# Tuning a nanobody against a BrnT family toxin

The target was a BrnT family toxin from Alphaproteobacteria: MKIKGIYWDDGNISHCQKHGVSIAEIEYVLHRVEFRIPDPFPNEPRYRTAGETAEGRYVFIVYMEYTKDDEMYLRPISTRYMHRKEIKKYEQFKKTMDKSTN

The starting nanobody was: QVQLQESGGGLVQAGGSLRLSCAASGNTISDYAMGWYRQAPGKEREFVASILDEDNTDYADSVKGRFTISRDNAKNTVYLQMNSLKPEDTAVYYCAVDDIFFPGAPSAVEYWGQGTQVTVSS

This is the structural model for those sequences.
């Protein structure tokens, strides 16, 4: 997925770091999105994704997608580190979806 | 390790309201997706509502506009406010630690509460 940018404002920058995940970690994962699952929020195109940071930590992210002038932007809404059971499910999920090793 | 205890159920007339509570121990609910499910007699457990954070909630179509999920992180408690209750809402209601990738899927739930009975009379 190609994106033009990651949007930060006063509303999301503090909220996304509440659980200790840094802006750098969020941006690293969001520039490398491998999958997305629609968040069931009826009025907005929200998605759930996860990824590994450069340091090997596992991050879960809820974000919005929107297109402006044919460019894709992502706005993070909520992030946190994953706990052990979530990481196990993520690794299984990633194996079934790994198309980059074809 | 994670224990969930529901309360607030009971008998109520159609059109009435109830507020269910789910007290959690062994986890910090702000770090989890939390949900409510229900099971009517002879039916499978079905999704009612989920909350990841205050801005990220979801509801089954049958309860949208009538039920509200919320949480109080300081009390480590999840709530379900149920308004405009119908006889069809009669069920045992379960609090759950919901799946972050597949919300609303009972088979993916990590931990279940004990359940609280809600009975709506006509």
């Amino acid at each position: 997925m190609k994106i033009k940018g990651i949007y930060w404002d006063d509303g999301n920058i503090s909220h996304c770091q509440k659980h200790g995940v840094s802006i750098a970690e969020i941006e690293y994962v969001l520039h490398r999105v491998e999958f997305r699952i629609p968040d069931p929020f009826p009025n907005e195109p929200r998605y759930r994704t996860a990824g590994e940071t450069a340091e090997g930590r596992y991050v879960f992210i809820v974000y919005m997608e929107y297109t402006k002038d044919d460019e894709m932007y992502l706005r993070p809404i909520s992030t946190r580190y994953m706990h052990r059971k979530e990481i196990k499910k993520y690794e299984q999920f990633k194996k079934t979806m790994d198309k980059s090793t074809n | 390790q994670v224990q969930l205890q529901e309360s607030g159920g009971g008998l109520v007339q159609a059109g009435g309201s109830l507020r269910l509570s789910c007290a959690a121990s062994g986890n910090t609910i702000s770090d989890y997706a939390m949900g409510w499910y229900r099971q009517a007699p002879g039916k499978e457990r079905e999704f009612v509502a989920s909350i990841l954070d205050e801005d990220n909630t979801d509801y089954a179509d049958s309860v949208k506009g009538r039920f509200t999920i919320s949480r109080d992180n300081a009390k480590n408690t999840v709530y379900l406010q149920m308004n405009s209750l119908k006889p069809e809402d009669t069920a045992v209601y379960y609090c759950a630690v919901d799946d972050i990738f597949f919300p609303g899927a009972p088979s993916a739930v990590e931990y279940w509460g004990q359940g609280t009975q809600v009975t709506v009379s006509s």

Numbering runs sequentially along each chain, without an antibody scheme. All structures and binding outcomes here were computed, not measured.

In the starting design, CDR3 placed F101 among target F35, I37, A50, F60, M82 and Y90, while binder D99 formed a salt bridge with target K89. CDR2 met target F60, V62 and S78, and CDR1 reached target R80 and H83. This design was the first lead. Each variant was built from and compared with the current lead, replacing it only after a predicted gain.

## T57→L/I100→D

This pair brought a predicted loss in binding. Binder T57 had no stable partner, whereas I100 lay against target F60 and E86 and made a backbone hydrogen bond to target R48. The variant could not be placed reliably, but aspartate plausibly removed nonpolar contact and repelled the glutamate.

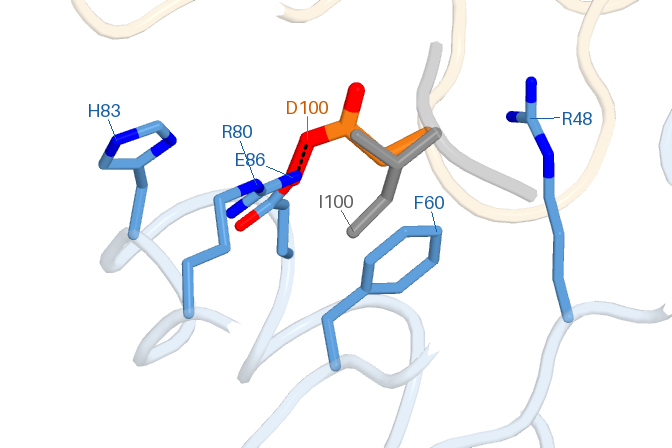
I100→D (old side chain gray, new orange) beside target R48, F60 and E86 (blue). In every panel, a dashed line is a polar contact in that particular model; the text follows the consensus of the predictions, so the two can differ.

## L52→Y/P103→S

These substitutions were predicted to weaken binding, and the pose became uncertain. Binder L52 had touched target F60 and V62, and P103 had rested on target P40 and R48. Tyrosine may have crowded its site, or serine may have loosened CDR3.

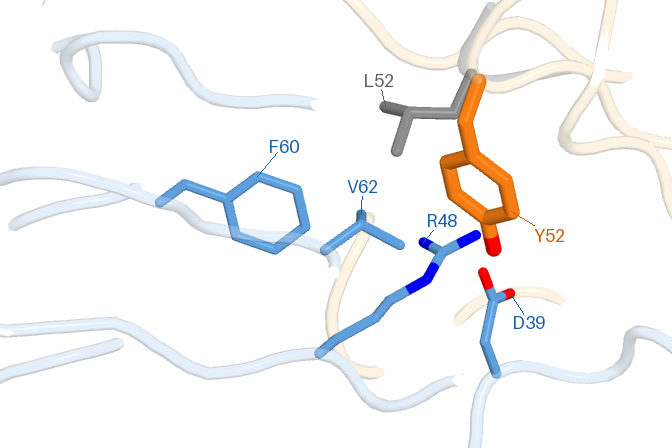
L52→Y, overlaid on the lead's pose, near target F60 and V62.

## D31→G/Y32→L/D53→T

A predicted loss followed, with no dependable structure. In the lead, the D31 backbone hydrogen-bonded to target R80, Y32 leaned on target H83, and D53 hydrogen-bonded to target S78. Added flexibility or either altered side-chain contact could have been responsible.

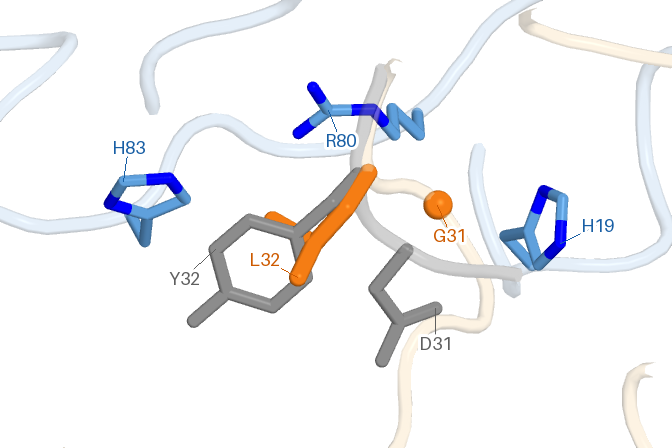
Y32→L and D31→G, overlaid on the lead's pose, near target H19, R80 and H83.

## S30→G/D58→A/I100→L

Predicted binding was essentially unchanged, so the lead stayed. Binder L100 preserved isoleucine's contacts, suggesting that a similar aliphatic group sufficed. G30 gave up a marginal contact with target H19, while A58 settled against target P40.

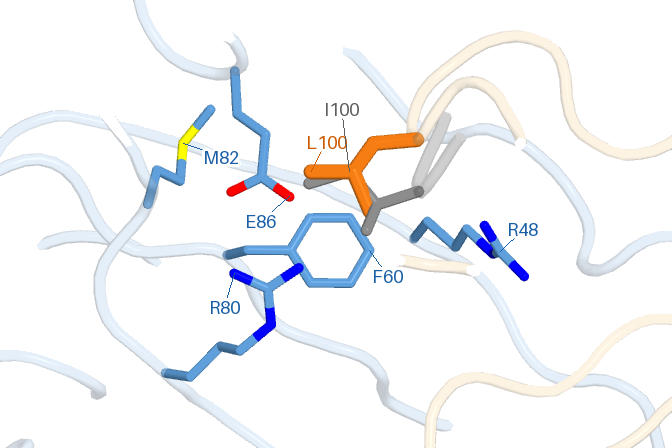
I100→L beside target R48, F60 and E86.

## I100→D/P103→F

The outcome was a predicted loss, without a well-defined pose. Aspartate again replaced a nonpolar neighbor of target F60 and E86. Phenylalanine may also have been too bulky for proline's place against target P40 and R48.

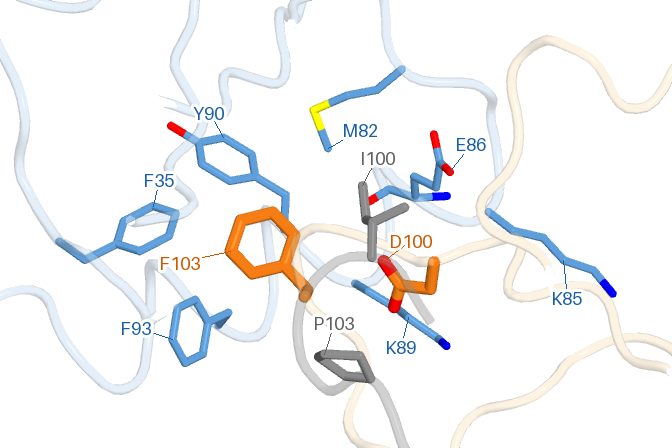
P103→F and I100→D, overlaid on the lead's pose, with target F35, E86 and Y90.

## D53→N/D55→A

Removing these two charges was predicted to weaken binding. Binder D53 had hydrogen-bonded to target S78, while D55 only grazed target R46. Asparagine may have been a poorer hydrogen-bond acceptor, although no trustworthy structure emerged to show it.

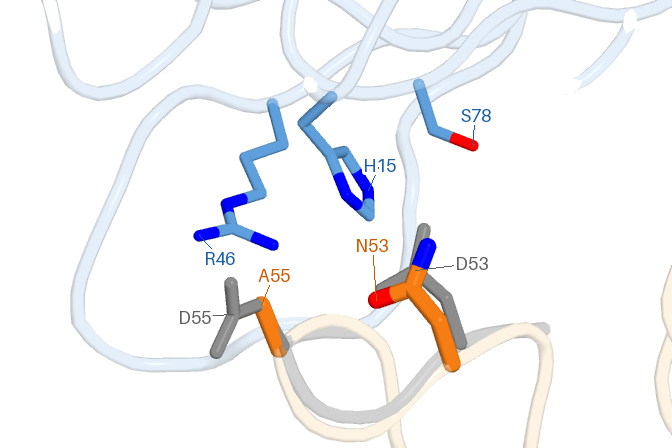
D55→A and D53→N, overlaid on the lead's pose, near target H15, R46 and S78.

## T28→S/L52→T/N56→I

Together these produced a predicted loss and an unresolved pose. Binder T28 lacked a steady partner, and N56 merely brushed target R46 and V62. The likeliest cost was at position 52, where threonine offered target F60 and V62 less nonpolar surface.

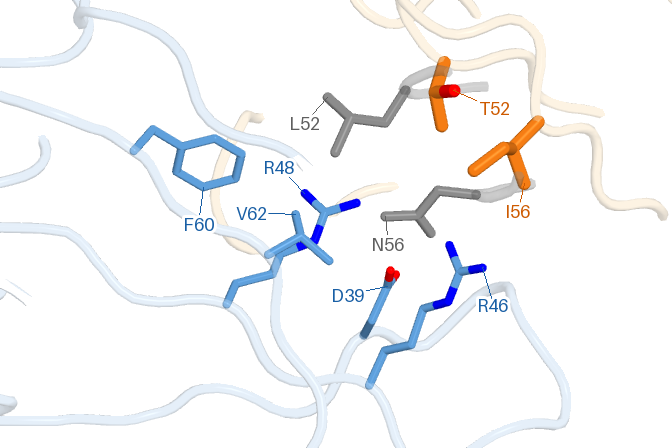
N56→I and L52→T beside target R46, F60 and V62.

## Y32→F/L52→G

Binding was predicted to weaken, and the placement was unreliable. Phenylalanine retained a ring for target H83, but glycine removed the side chain that had met target F60 and V62, probably the costlier change.

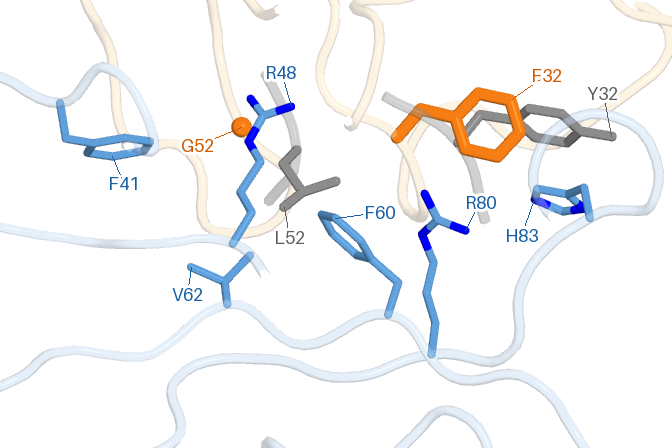
Y32→F and L52→G near target F60, V62 and H83.

## Y32→R/D55→W

This variant gave a predicted gain and became the current lead. Binder R32 kept the contact with target H83. Where D55 had skimmed target R46, tryptophan spread across target G11, N12, H15 and I77. Binder E54 also reached target H15, and N56 gained a hydrogen bond to target S78. The broad indole ring plausibly buried more surface, though neither substitution was tested alone.

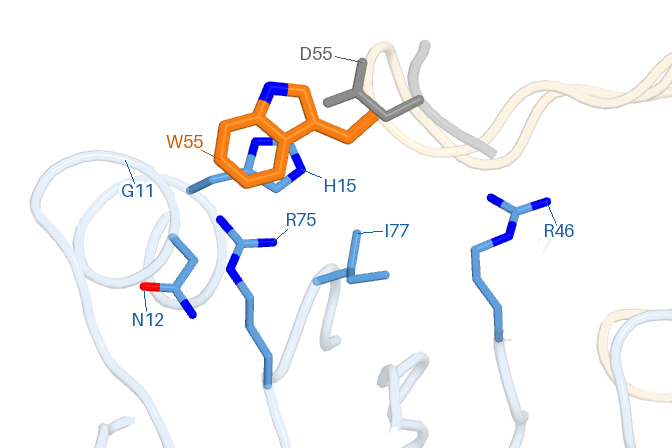
D55→W beside target G11, N12, H15 and I77.

## D53→E/I100→M

The pair led to a predicted loss. Binder M100 kept isoleucine's contacts. The longer E53 traded hydrogen bonds with target H15 and S78 for one with H19 and a salt bridge to K18. Meanwhile, binder E54 left target H15 and W55 left target G11 and N12, which may have outweighed the new bonds.

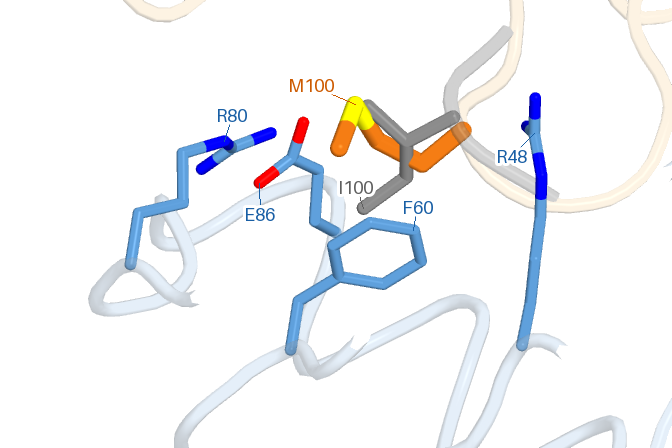
I100→M beside target R48, F60 and E86.

## F101→Y/E110→Q

A large predicted loss resulted, with no credible pose. Binder F101 had occupied a mostly nonpolar pocket including target F35, I37 and F60, where a hydroxyl could be costly to bury. Glutamine also removed the charge behind binder E110's salt bridge to target K85.

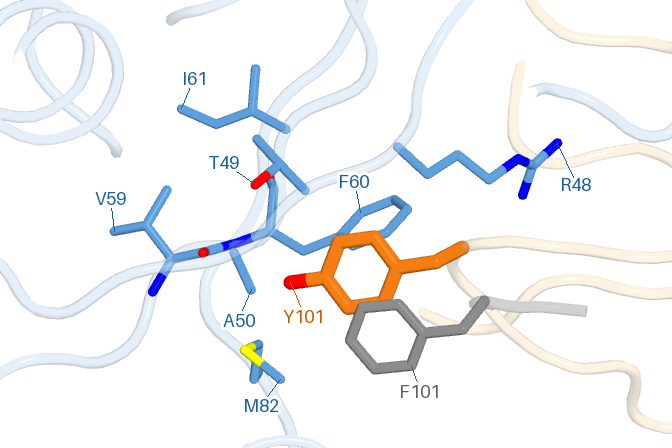
F101→Y, overlaid on the lead's pose, near target A50, F60 and M82.

## L52→W/I100→D

These changes were predicted to weaken binding greatly, leaving the geometry uncertain. Both original side chains had touched target F60. Tryptophan may have overfilled that space, while aspartate again risked repelling target E86.

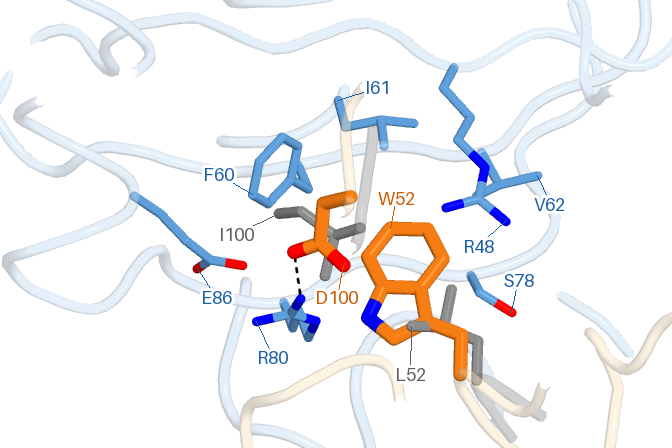
I100→D and L52→W near target F60, V62 and E86.

## D53→E/N56→I/E110→Q

This combination was predicted to strengthen binding and became the current lead. Binder E53 left target H15, formed a salt bridge with target K18, and hydrogen-bonded to target H19 and S78. Binder I56 replaced hydrogen bonds to target R46 and S78 with packing against R46 and I77, while binder W55 gained a hydrogen bond to the I77 backbone. Binder Q110 lost the salt bridge to target K85. Better packing around CDR2 may have compensated, but the individual effects were not separated.

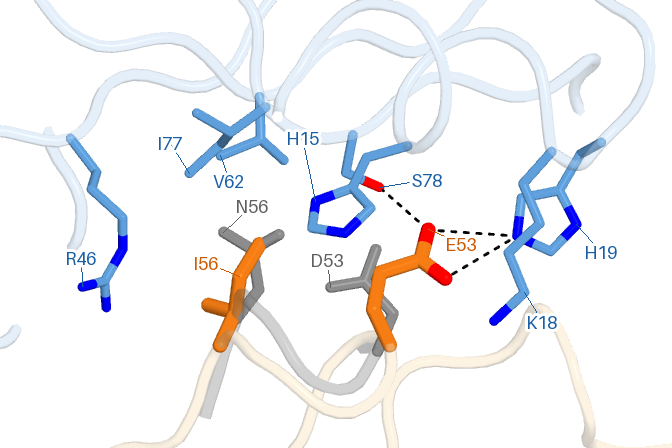
D53→E and N56→I near target K18, H19, R46, I77 and S78.

## F101→D/Q110→F

The variant suffered a large predicted loss and had no reliable pose. Binder Q110 had only skimmed target K85 and E86, whereas F101 had nestled among target F35, I37, T49, A50 and F60. Exchanging that ring for a charge was the likelier cause.

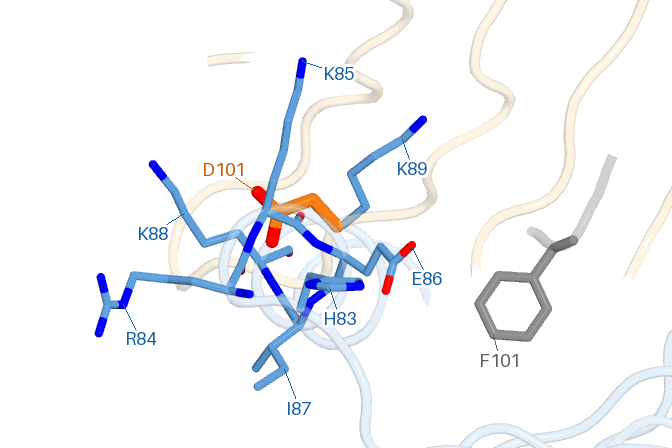
F101→D, overlaid on the lead's pose, with target K85, E86 and K89.

## R32→S/F101→K

Predicted binding fell sharply, and the structure was unresolved. Serine may have been too short to keep arginine's contact with target H83. Lysine probably suited the nonpolar pocket around binder F101 no better than aspartate.

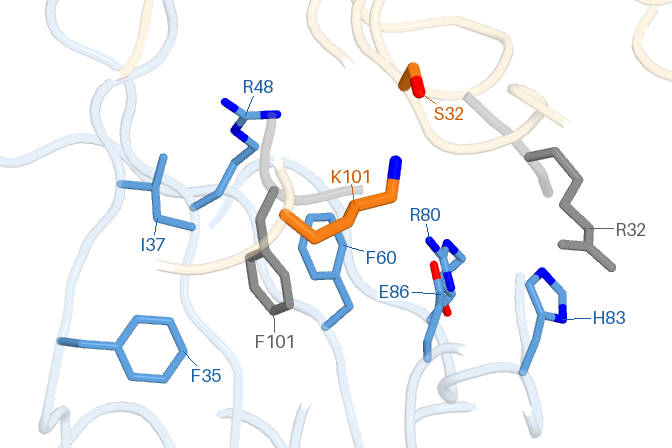
F101→K and R32→S near target F35, I37, F60 and H83.

## W55→S/D58→E/Q110→R

These substitutions caused a large predicted loss, with no dependable placement. Serine removed the ring lying against target H15 and K18. Binder D58 had paired with target R46 close to the acidic D39 and E44, so a longer acid may have increased repulsion. Binder R110 might likewise have repelled target K85.

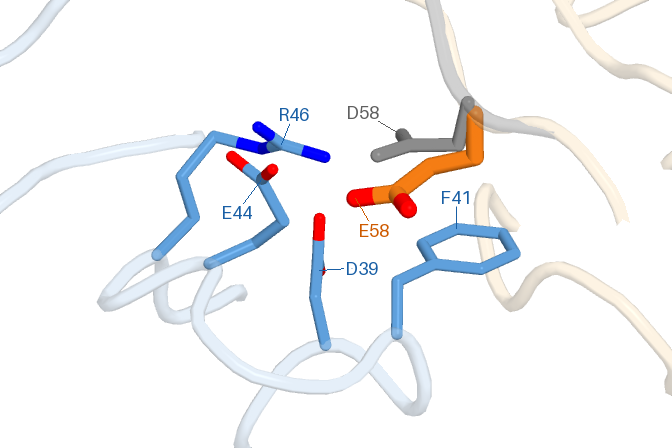
D58→E, overlaid on the lead's pose, near target D39, F41, E44 and R46.

## T28→S/E53→D

A predicted gain made this variant the current lead. Neither residue at binder position 28 held a lasting contact. Restoring D53 gave up target K18 and H19, kept S78 and recovered the hydrogen bond to H15. Binder E54 returned to target H15, and W55 regained target G11 and N12 while losing its K18 contact and I77 hydrogen bond. The shorter acid apparently seated CDR2 better, although a contribution from S28 was not excluded.

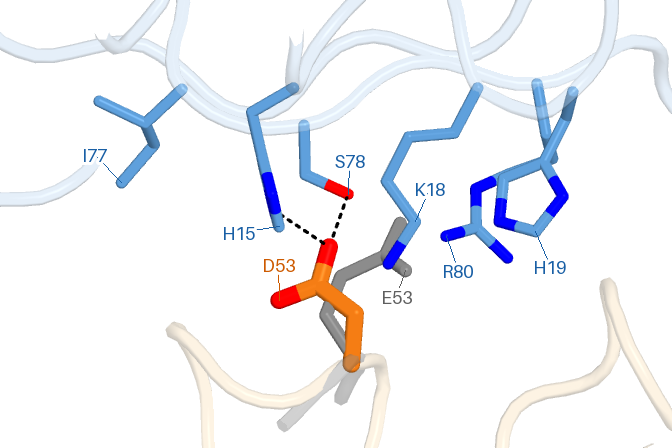
E53→D beside target H15, K18, H19 and S78.

## The final design

The last lead was the best overall: QVQLQESGGGLVQAGGSLRLSCAASGNSISDRAMGWYRQAPGKEREFVASILDEWITDYADSVKGRFTISRDNAKNTVYLQMNSLKPEDTAVYYCAVDDIFFPGAPSAVQYWGQGTQVTVSS

It carried T28→S/Y32→R/D55→W/N56→I/E110→Q and was predicted to bind far better than the start, with moderate confidence in the modelled interface.

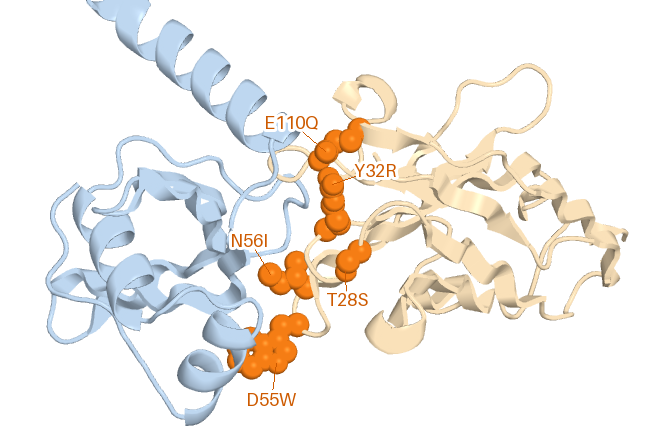
The final complex, with the target pale blue, the binder pale orange and substituted side chains as orange spheres.

## What this target wants from a binder

The predictions favored a nonpolar CDR3 anchor: phenylalanine at binder position 101 among target F35, I37, A50 and F60, isoleucine or leucine at 100, and proline at 103. Binder D99 paired with target K89 but was never varied, while the salt bridge from position 110 appeared dispensable.

In CDR2, they favored leucine at 52, aspartate at 53 for target H15 and S78, tryptophan at 55 against the helix bearing target G11, N12 and H15, and isoleucine at 56 beside target V62 and I77. In CDR1, arginine or tyrosine at 32 could meet target H83.

The predictions argued against a charge or hydroxyl at binder position 101, an acid at 100, larger or smaller residues at 52, and a small residue at 55. Because substitutions always came in groups, these preferences remained inferences.